Researcher: The target is arsenate reductase from Bacillaceae, with this sequence: MKSDVQIFYVKNTPQVRKVREYFAKNGVRYSEKCLEREALTYEQLIEILQNSFRGVEEILSGRSAKVKKLIKEGIFIERLSIKQLHWLIQRHPDLLVNLIIVGRGRTLIGYQEEEMAGFLPREQKRQIFLESLKRAKILEADKQIV

The starting minibinder is: QTIYDILEEAANEDPIDPEAVYQAASRWLRDNRDKLSPAATRQAKRQIRLFFIILVPPSQTPAGVYDDFADDDDQ

Predicted complex (target, then binder):
């Protein structure tokens, strides 16, 4: 069954549950993959990176011990080719941030409520943004600014 | 013209021109800097960020968006 969005996670944390709830509430078709059980494919890694703002830097965990160990062994993860990075991630999925959401031309790291709307169909995105804008305009009027 | 008017007009365009929006928002903040309270500035910057986050793919988002419109009191 074809899905619009893919969820990749290492551990099934509360943030992952929040993403599922958000997509279910908004009728988004999604698939999920637990990276400890099923390896990220090369094509999936490419899609994640192509649609991320910061690329490799953004998807690597800030967990210093494991990253530091690899650096000590002469492996600078951000300098690896995409093929080499894929090989490494297959062996060590815990090098990745815990939750990556991909679809509709976007990659989002972790559950960020305001950013989740980016995965919705265009007209829903527009309406959610316009509602946010309307609320902000009302709040500014109440505070008598500009 | 308020920033909210600028963003509303841009949100209804098809296709959206992200560079044009970035330049217009940057100019608006610069031109209105002395008229805005810190709270109003934070709110304007937040709405500008949300425009790009929600409506513009990262590949089309101008490089300066996250730096130029960051909340100084990112509390």
């Amino acid at each position: 069954m074809k899905s619009d969005v893919q969820i990749f996670y290492v551990k099934n944390t509360p943030q992952v549950r929040k993403v599922r709830e958000y997509f279910a509430k908004n009728g988004v078709r999604y698939s999920e993959k637990c990276l400890e059980r099923e390896a990220l494919t090369y094509e999936q890694l490419i899609e994640i990176l192509q649609n991320s703002f910061r690329g490799v830097e953004e998807i690597l965990s800030g967990r210093s011990a494991k990253v530091k160990k690899l650096i000590k062994e002469g492996i600078f993860i951000e300098r690896l080719s995409i093929k080499q990075l894929h090989w490494l991630i297959q062996r060590h999925p815990d090098l990745l941030v815990n939750l990556i959401i991909v679809g509709r031309g976007r990659t989002l790291i972790g559950y960020q409520e305001e950013e989740m709307a980016g995965f919705l169909p265009r007209e829903q995105k527009r309406q959610i943004f316009l509602e946010s804008l309307k609320r902000a305009k009302i709040l500014e009027a109440d505070k008598q600014i500009v | 013209q308020t920033i909210y008017d600028i963003l509303e007009e841009a949100a209804n365009e098809d296709p959206i021109d992200p560079e044009a929006v970035y330049q217009a928002a940057s100019r608006w903040l610069r031109d209105n800097r002395d008229k805005l309270s810190p709270a109003a500035t934070r709110q304007a910057k937040r709405q500008i960020r949300l425009f790009f986050i929600i409506l513009v793919p990262p590949s089309q988002t101008p490089a300066g968006v996250y730096d130029d419109f960051a909340d100084d009191d990112d509390q």

Modeller: Every structure and binding outcome here is predicted from a model of the interface, not measured.

Researcher: In the binder's first helix, D5 forms a salt bridge with the target's K137. What does D5E do?

Modeller: Predicted affinity is essentially unchanged. The longer glutamate keeps the charge but only grazes K137, which suggests that the salt bridge contributes little. The starting sequence remains the working design.

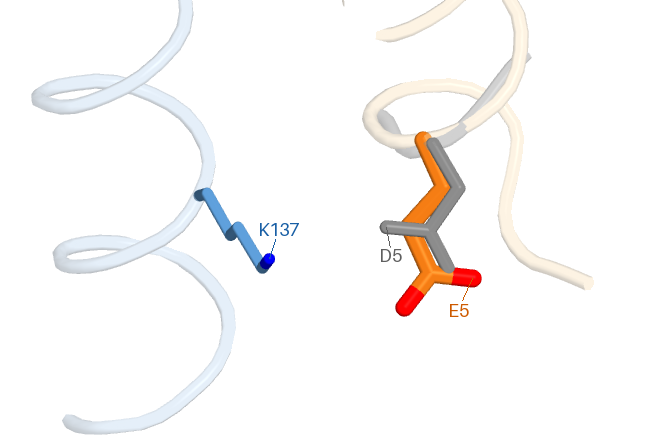
D5E beside the target's K137, with the old side chain gray, the new one orange and target residues blue. Only one of the repeated predictions is pictured each time, with dashes for its possible hydrogen bonds; a bond that most other predictions lack is treated as absent in the text.

Researcher: The binder's A40, in helix 3, just brushes the target's E140. How about A40L?

Modeller: It ranks about the same. Leucine rests against E140, and the binder's Q43 and L55 pick up contacts, but a nonpolar group probably gains little beside a charged residue. A40 stays.

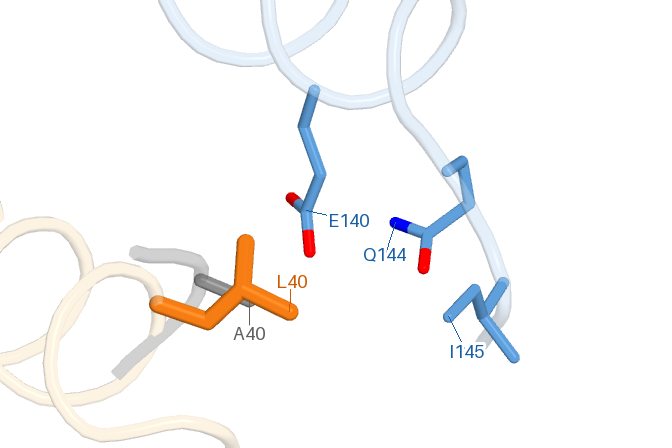
A40L with the target's E140, Q144 and I145.

Researcher: Next are Q47M, I48A and F51L, all in helix 3. Q47 hydrogen-bonds to the target's S132 and lies against L133 and A136, I48 has no lasting contact, and F51 touches the target's F129.

Modeller: Together they are predicted to boost binding, and this becomes the working design. M47 gives up the hydrogen bond but reaches F129 while still covering S132, L133 and A136. L51 stays on F129, and A48 remains off the interface. Nearby, the binder's I54 gains a backbone hydrogen bond to the target's K125. Flexible, nonpolar methionine plausibly suits this largely hydrophobic patch, though the credit belongs to the set.

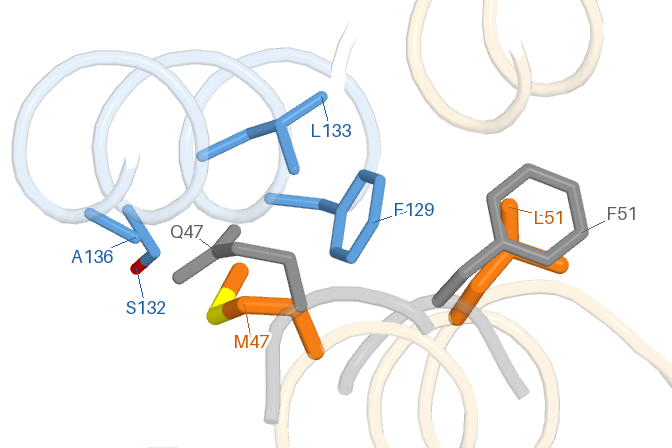
Q47M and F51L with the target's F129, S132, L133 and A136.

Researcher: What about N12D, I53E and I54T? The binder's N12 skims the target's R126 and L130. I53 and I54 both make backbone hydrogen bonds to the target's R106, with I53 lying against E115 and I54 against A117, G118 and K125.

Modeller: Predicted affinity decreases sharply, so none is kept. D12 gains a salt bridge with R126, but E53 brings a negative charge close to E115. T54 retains only its packing against K125, and the R106 hydrogen bonds from binder positions 54 and 56 disappear. Repulsion and lost packing probably outweigh the new ion pair.

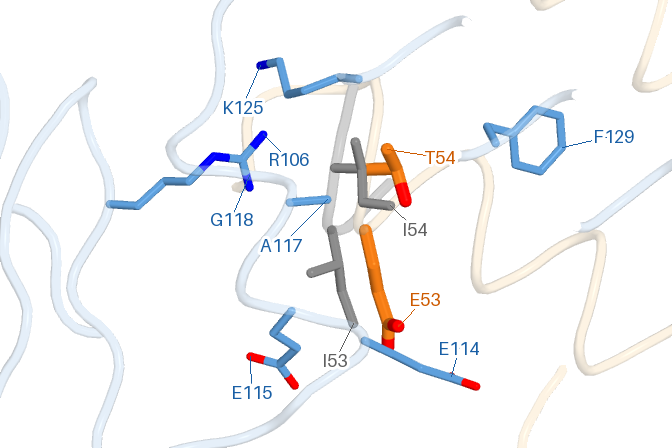
I54T and I53E with the target's R106, E114, E115, A117, G118, K125 and F129.

Researcher: Another variant combines D5E, I53Y and P58D. D5 pairs with the target's K137, I53 meets R106 and E115, and P58, in the loop after helix 3, leans on the target's G105 and R106.

Modeller: This is expected to reduce affinity greatly and is set aside. E5 loses K137, Y53 keeps the isoleucine's contacts, and D58 only skirts the target's N51, G105, R106 and T107. Since D5E was neutral alone, the bulky tyrosine or the poorly packed aspartate is the likelier cause.

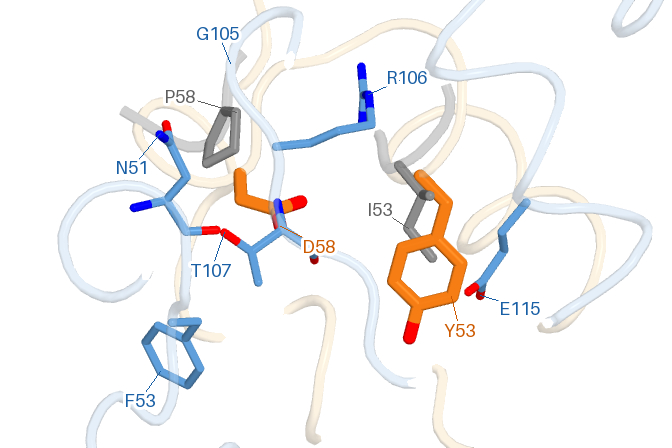
I53Y and P58D with the target's N51, F53, G105, R106, T107 and E115.

Researcher: Back in helix 1, A11 sits against the target's F129 and L130, and its backbone hydrogen-bonds to R126. What happens with A11T?

Modeller: The variant ranks worse, so alanine stays. Threonine keeps the hydrogen bond and the F129 contact, but lies against R126 in place of L130. A branched, polar side chain may fit this spot less comfortably than a methyl group.

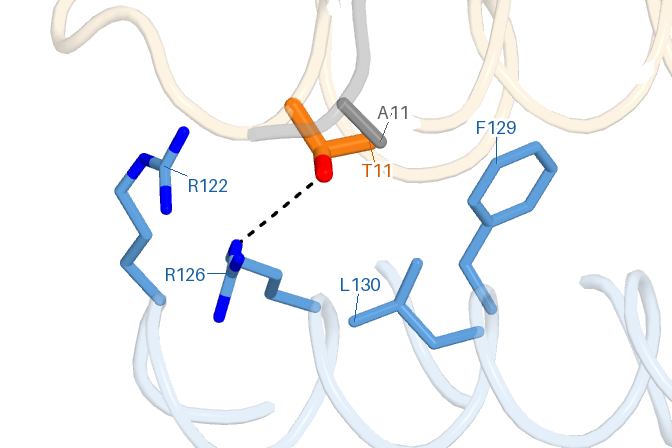
A11T with the target's R122, R126, F129 and L130.

Researcher: In the binder's helix 4, Y66 rests on the target's F53. And Y66M?

Modeller: That is predicted to improve binding, and M66 joins the working design. It touches the same F53, so the contacts alone don't explain the gain. Perhaps a flexible side chain settles against the ring more easily than another rigid ring.

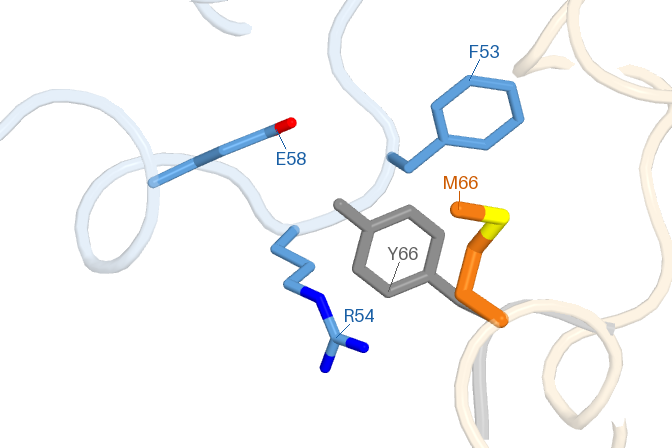
Y66M with the target's F53, R54 and E58.

Researcher: Now take E8Y, M47F and M66Y. The binder's E8 touches the target's L133, M47 spans F129, S132, L133 and A136, and M66 lies on the target's F53.

Modeller: The trio ranks far worse and is dropped. Y8 reaches both L130 and L133, and Y66 still meets F53, but F47 loses F129. The binder's Y4 also comes off L133, and Q43 off A136. The added rings may crowd the helices, and M66Y undoes a favorable mutation, so the blame can't be placed on any one.

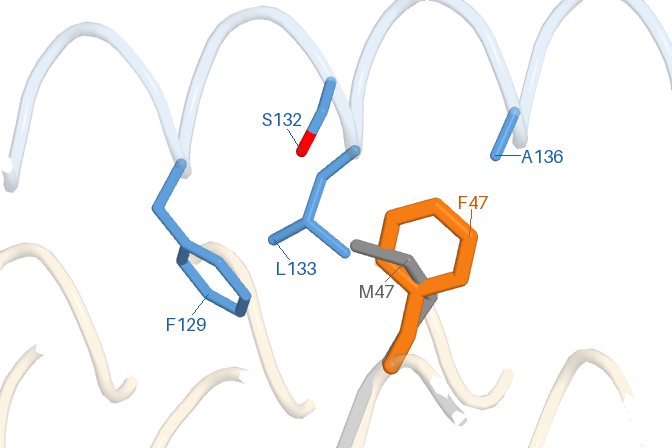
M47F with the target's F129, S132, L133 and A136.

Researcher: In the working design, P58 contacts the target's N51, F53 and R106. What does P58A do?

Modeller: Predicted affinity increases, and A58 is carried forward. Alanine still touches N51 and F53 and now makes a backbone-to-backbone hydrogen bond with the target's G105. Proline has no amide hydrogen to donate, so replacing it probably allows this bond. The binder's I53 also gains contact with the target's L108, and I54 with G118.

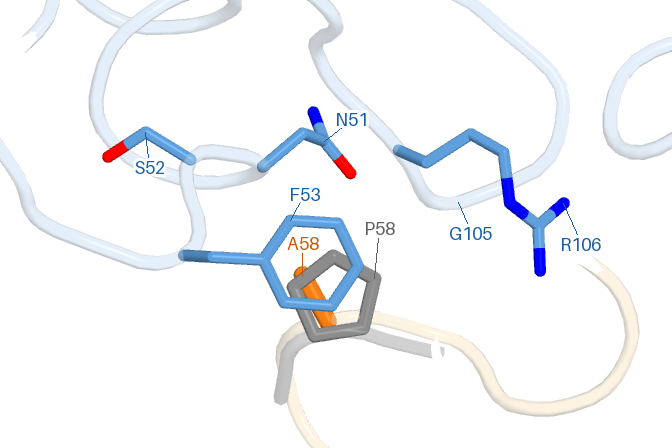
P58A with the target's N51, S52, F53, G105 and R106.

Researcher: Its neighbor in the binder, P57, makes only glancing contact with the target's G105 and R106. How does P57I fare?

Modeller: It is predicted to diminish binding severely and is not kept. The complex has no reliable modelled arrangement, so there are no new contacts to interpret. This proline may matter by shaping the loop.

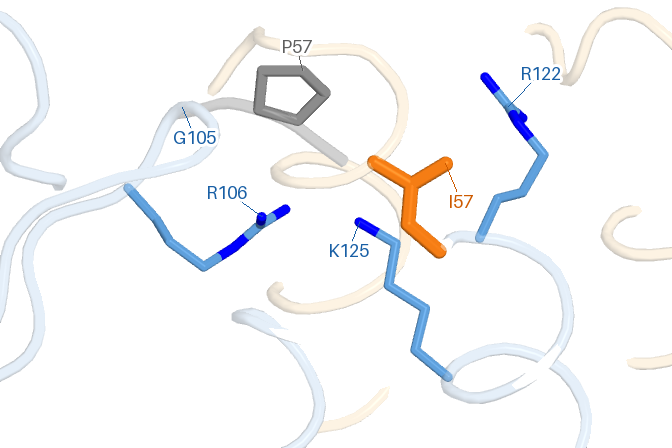
P57I, laid onto the earlier design's pose, with the target's G105, R106, R122 and K125.

Researcher: And P57K, at that same lightly touching position?

Modeller: Again the variant ranks far worse, with no trustworthy placement on the target. Lysine might be repelled by the target's R106, but uncharged isoleucine fares badly too, so losing proline's backbone constraint is the simpler inference. P57 stays.

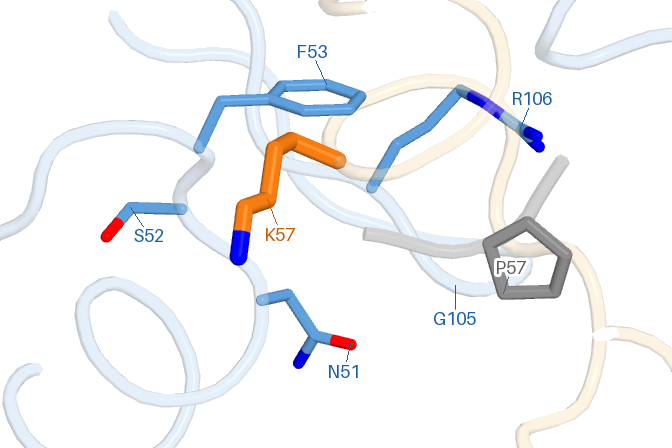
P57K, laid onto the earlier design's pose, with the target's N51, S52, F53, G105 and R106.

Researcher: S37, in the loop before the binder's helix 3, has no persistent target contact. What about S37E?

Modeller: Expected affinity hardly moves, and serine is retained. Glutamate finds no partner either, probably remaining in solvent. The binder's Q43 gains a hydrogen bond to the backbone of the target's A136, without evident benefit.

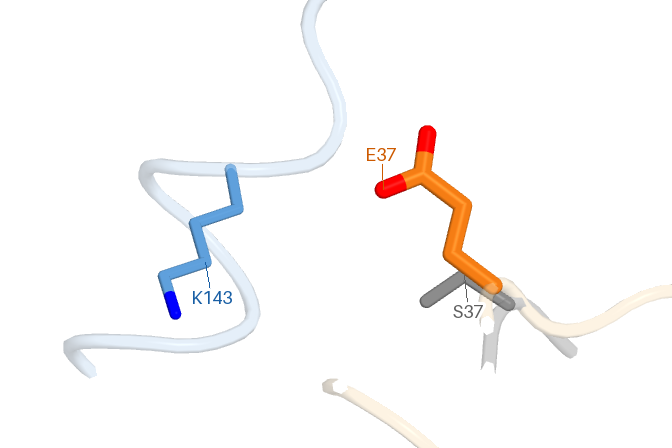
S37E with the target's K143.

Researcher: Consider I54M, V56Y and T61Q. The binder's I54 lies against the target's A117, G118, K125 and F129, with backbone hydrogen bonds to R106 and K125. V56's backbone also bonds to R106, and T61 touches the target's F53.

Modeller: These are predicted to impair binding heavily, so the working design stands. The backbone bonds survive, but M54 trades A117 and G118 for I128, and Q61 leaves F53. The binder's L55 also loses F129. As in the variant containing I54T, losing contact with A117 and G118 may matter, although neither variant isolates position 54.

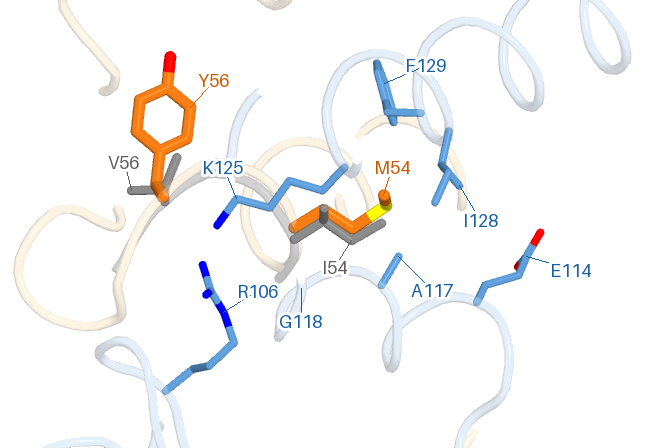
I54M and V56Y with the target's R106, E114, A117, G118, K125, I128 and F129.

Researcher: The binder's N12 now hydrogen-bonds to the target's R126. What follows from N12L?

Modeller: The ranking is about level, and N12 remains. Leucine only brushes R126 and L130, and the binder's A11 slips off L130. The hydrogen bond therefore seems dispensable.

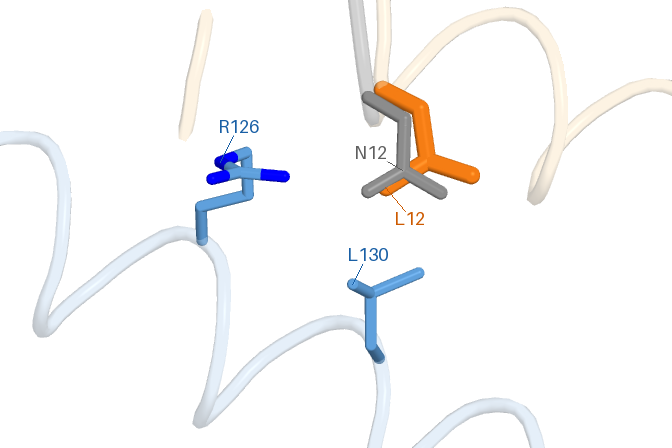
N12L with the target's R126 and L130.

Researcher: At the end of helix 3, L55 nestles against the target's K125, R126 and F129. How about L55M?

Modeller: It is predicted to leave binding much as it was, so leucine stays. Methionine loses F129 but keeps K125 and R126, whose long hydrocarbon stems can probably accommodate either nonpolar residue.

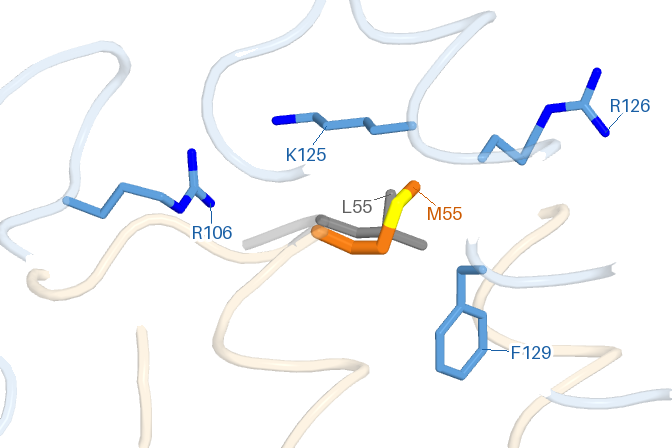
L55M with the target's R106, K125, R126 and F129.

Researcher: Then come P38V, A40G and F52K in the binder's helix 3. P38 has no stable target contact, A40 grazes the target's E140, and F52 grazes its F53 and R106.

Modeller: Predicted affinity decreases steeply, no dependable pose emerges, and the variant is discarded. With so little direct contact at stake, the trouble may lie in the binder's fold. Glycine tends to destabilize helices, and lysine may disrupt packing that F52 provided, but those effects can't be separated here.

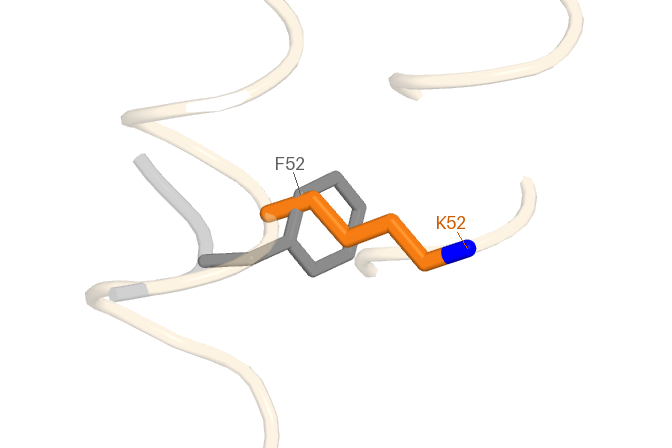
F52K, laid onto the earlier design's pose, with no target residue close enough to be drawn.

Researcher: What of N12I, L55Q and A58Y? N12 bonds to the target's R126, L55 lies against K125, R126 and F129, and A58 touches the target's N51 and F53 while bonding to G105.

Modeller: The combination is expected to reduce affinity and is not adopted. I12 touches L130 and bonds to R126 through its backbone. Q55 bonds to the backbone of K125 but loses F129. Y58 keeps the G105 bond and spreads onto the target's Q50 and S52, while the binder's Y4, A11 and I53 lose some packing. Polarity at 55 or bulk at 58 may unsettle the fit.

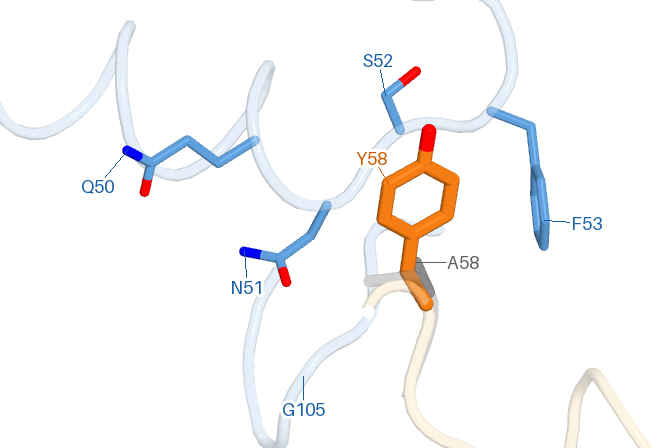
A58Y with the target's Q50, N51, S52, F53 and G105.

Researcher: Take Q43N, A58P and M66Y. The binder's Q43 rests on the target's A136, and A58 makes that G105 bond. M66 touches the target's F53 and has a backbone hydrogen bond to its R54.

Modeller: This ranks much worse and is left behind. The shorter N43 scarcely reaches A136, and P58 loses the G105 bond. Y66 touches F53 and R54, but both the backbone bond and the binder's D67 salt bridge to R54 vanish. Reversing P58A and Y66M, each favorable alone, probably explains much of the decline.

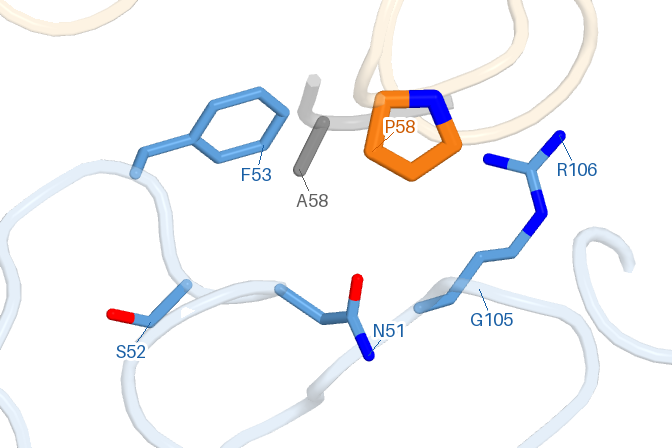
A58P with the target's N51, S52, F53, G105 and R106.

Researcher: In the loop after the binder's helix 1, D14 forms a salt bridge with the target's R122. What does D14L do?

Modeller: Predicted affinity stays about the same, and D14 is retained. Leucine gives up the bridge and merely skims R126. Water may compete for this ion pair, leaving little to lose.

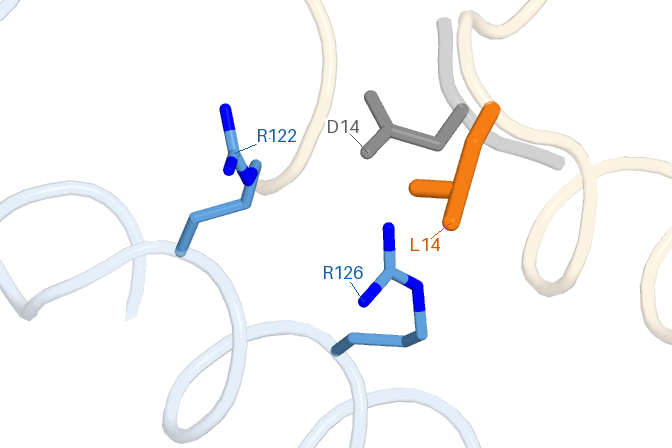
D14L with the target's R122 and R126.

Researcher: Which design is best overall?

Modeller: The one carrying Q47M, I48A, F51L, Y66M and P58A. It ranks far better than the start, and its interface is predicted with confidence. Its sequence is: QTIYDILEEAANEDPIDPEAVYQAASRWLRDNRDKLSPAATRQAKRMARLLFIILVPASQTPAGVMDDFADDDDQ

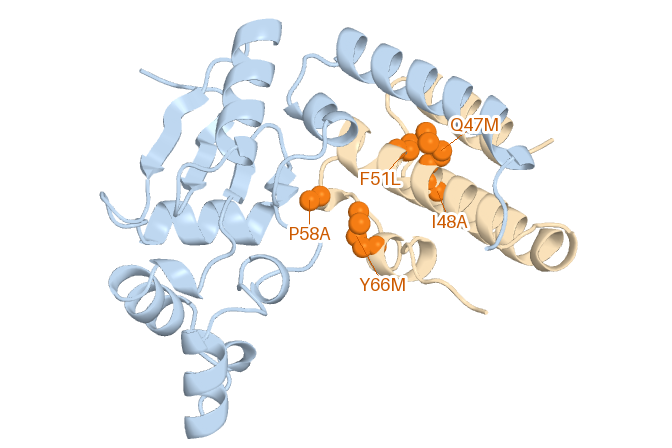
The whole final complex, with the target pale blue, the binder pale orange and the side chains that differ from the start as orange spheres.

Researcher: So what does this target want from a binder?

Modeller: The predictions favor nonpolar coverage of the target's helical face around F129, L133 and A136, supplied by the binder's Y4, L7, A11, M47, L50, L51 and L55. Position 11 prefers alanine to threonine, while 55 accepts leucine or methionine. Isoleucines at 53 and 54 appear well suited to the neighboring surface, where the backbones of binder residues 53, 54 and 56 hydrogen-bond to the target's R106.

Beyond them, the predictions favor proline at 57, a small residue at 58 whose backbone can bond to the target's G105, and methionine over tyrosine at 66, against the target's F53. The polar contacts of the binder's D5, N12 and D14 each seem expendable.

The clearest thing to avoid is replacing P57. Evidence from combined mutations also cautions against a negative charge near the target's E115, extra aromatic bulk at the interface, and changes that could loosen the binder's helix 3.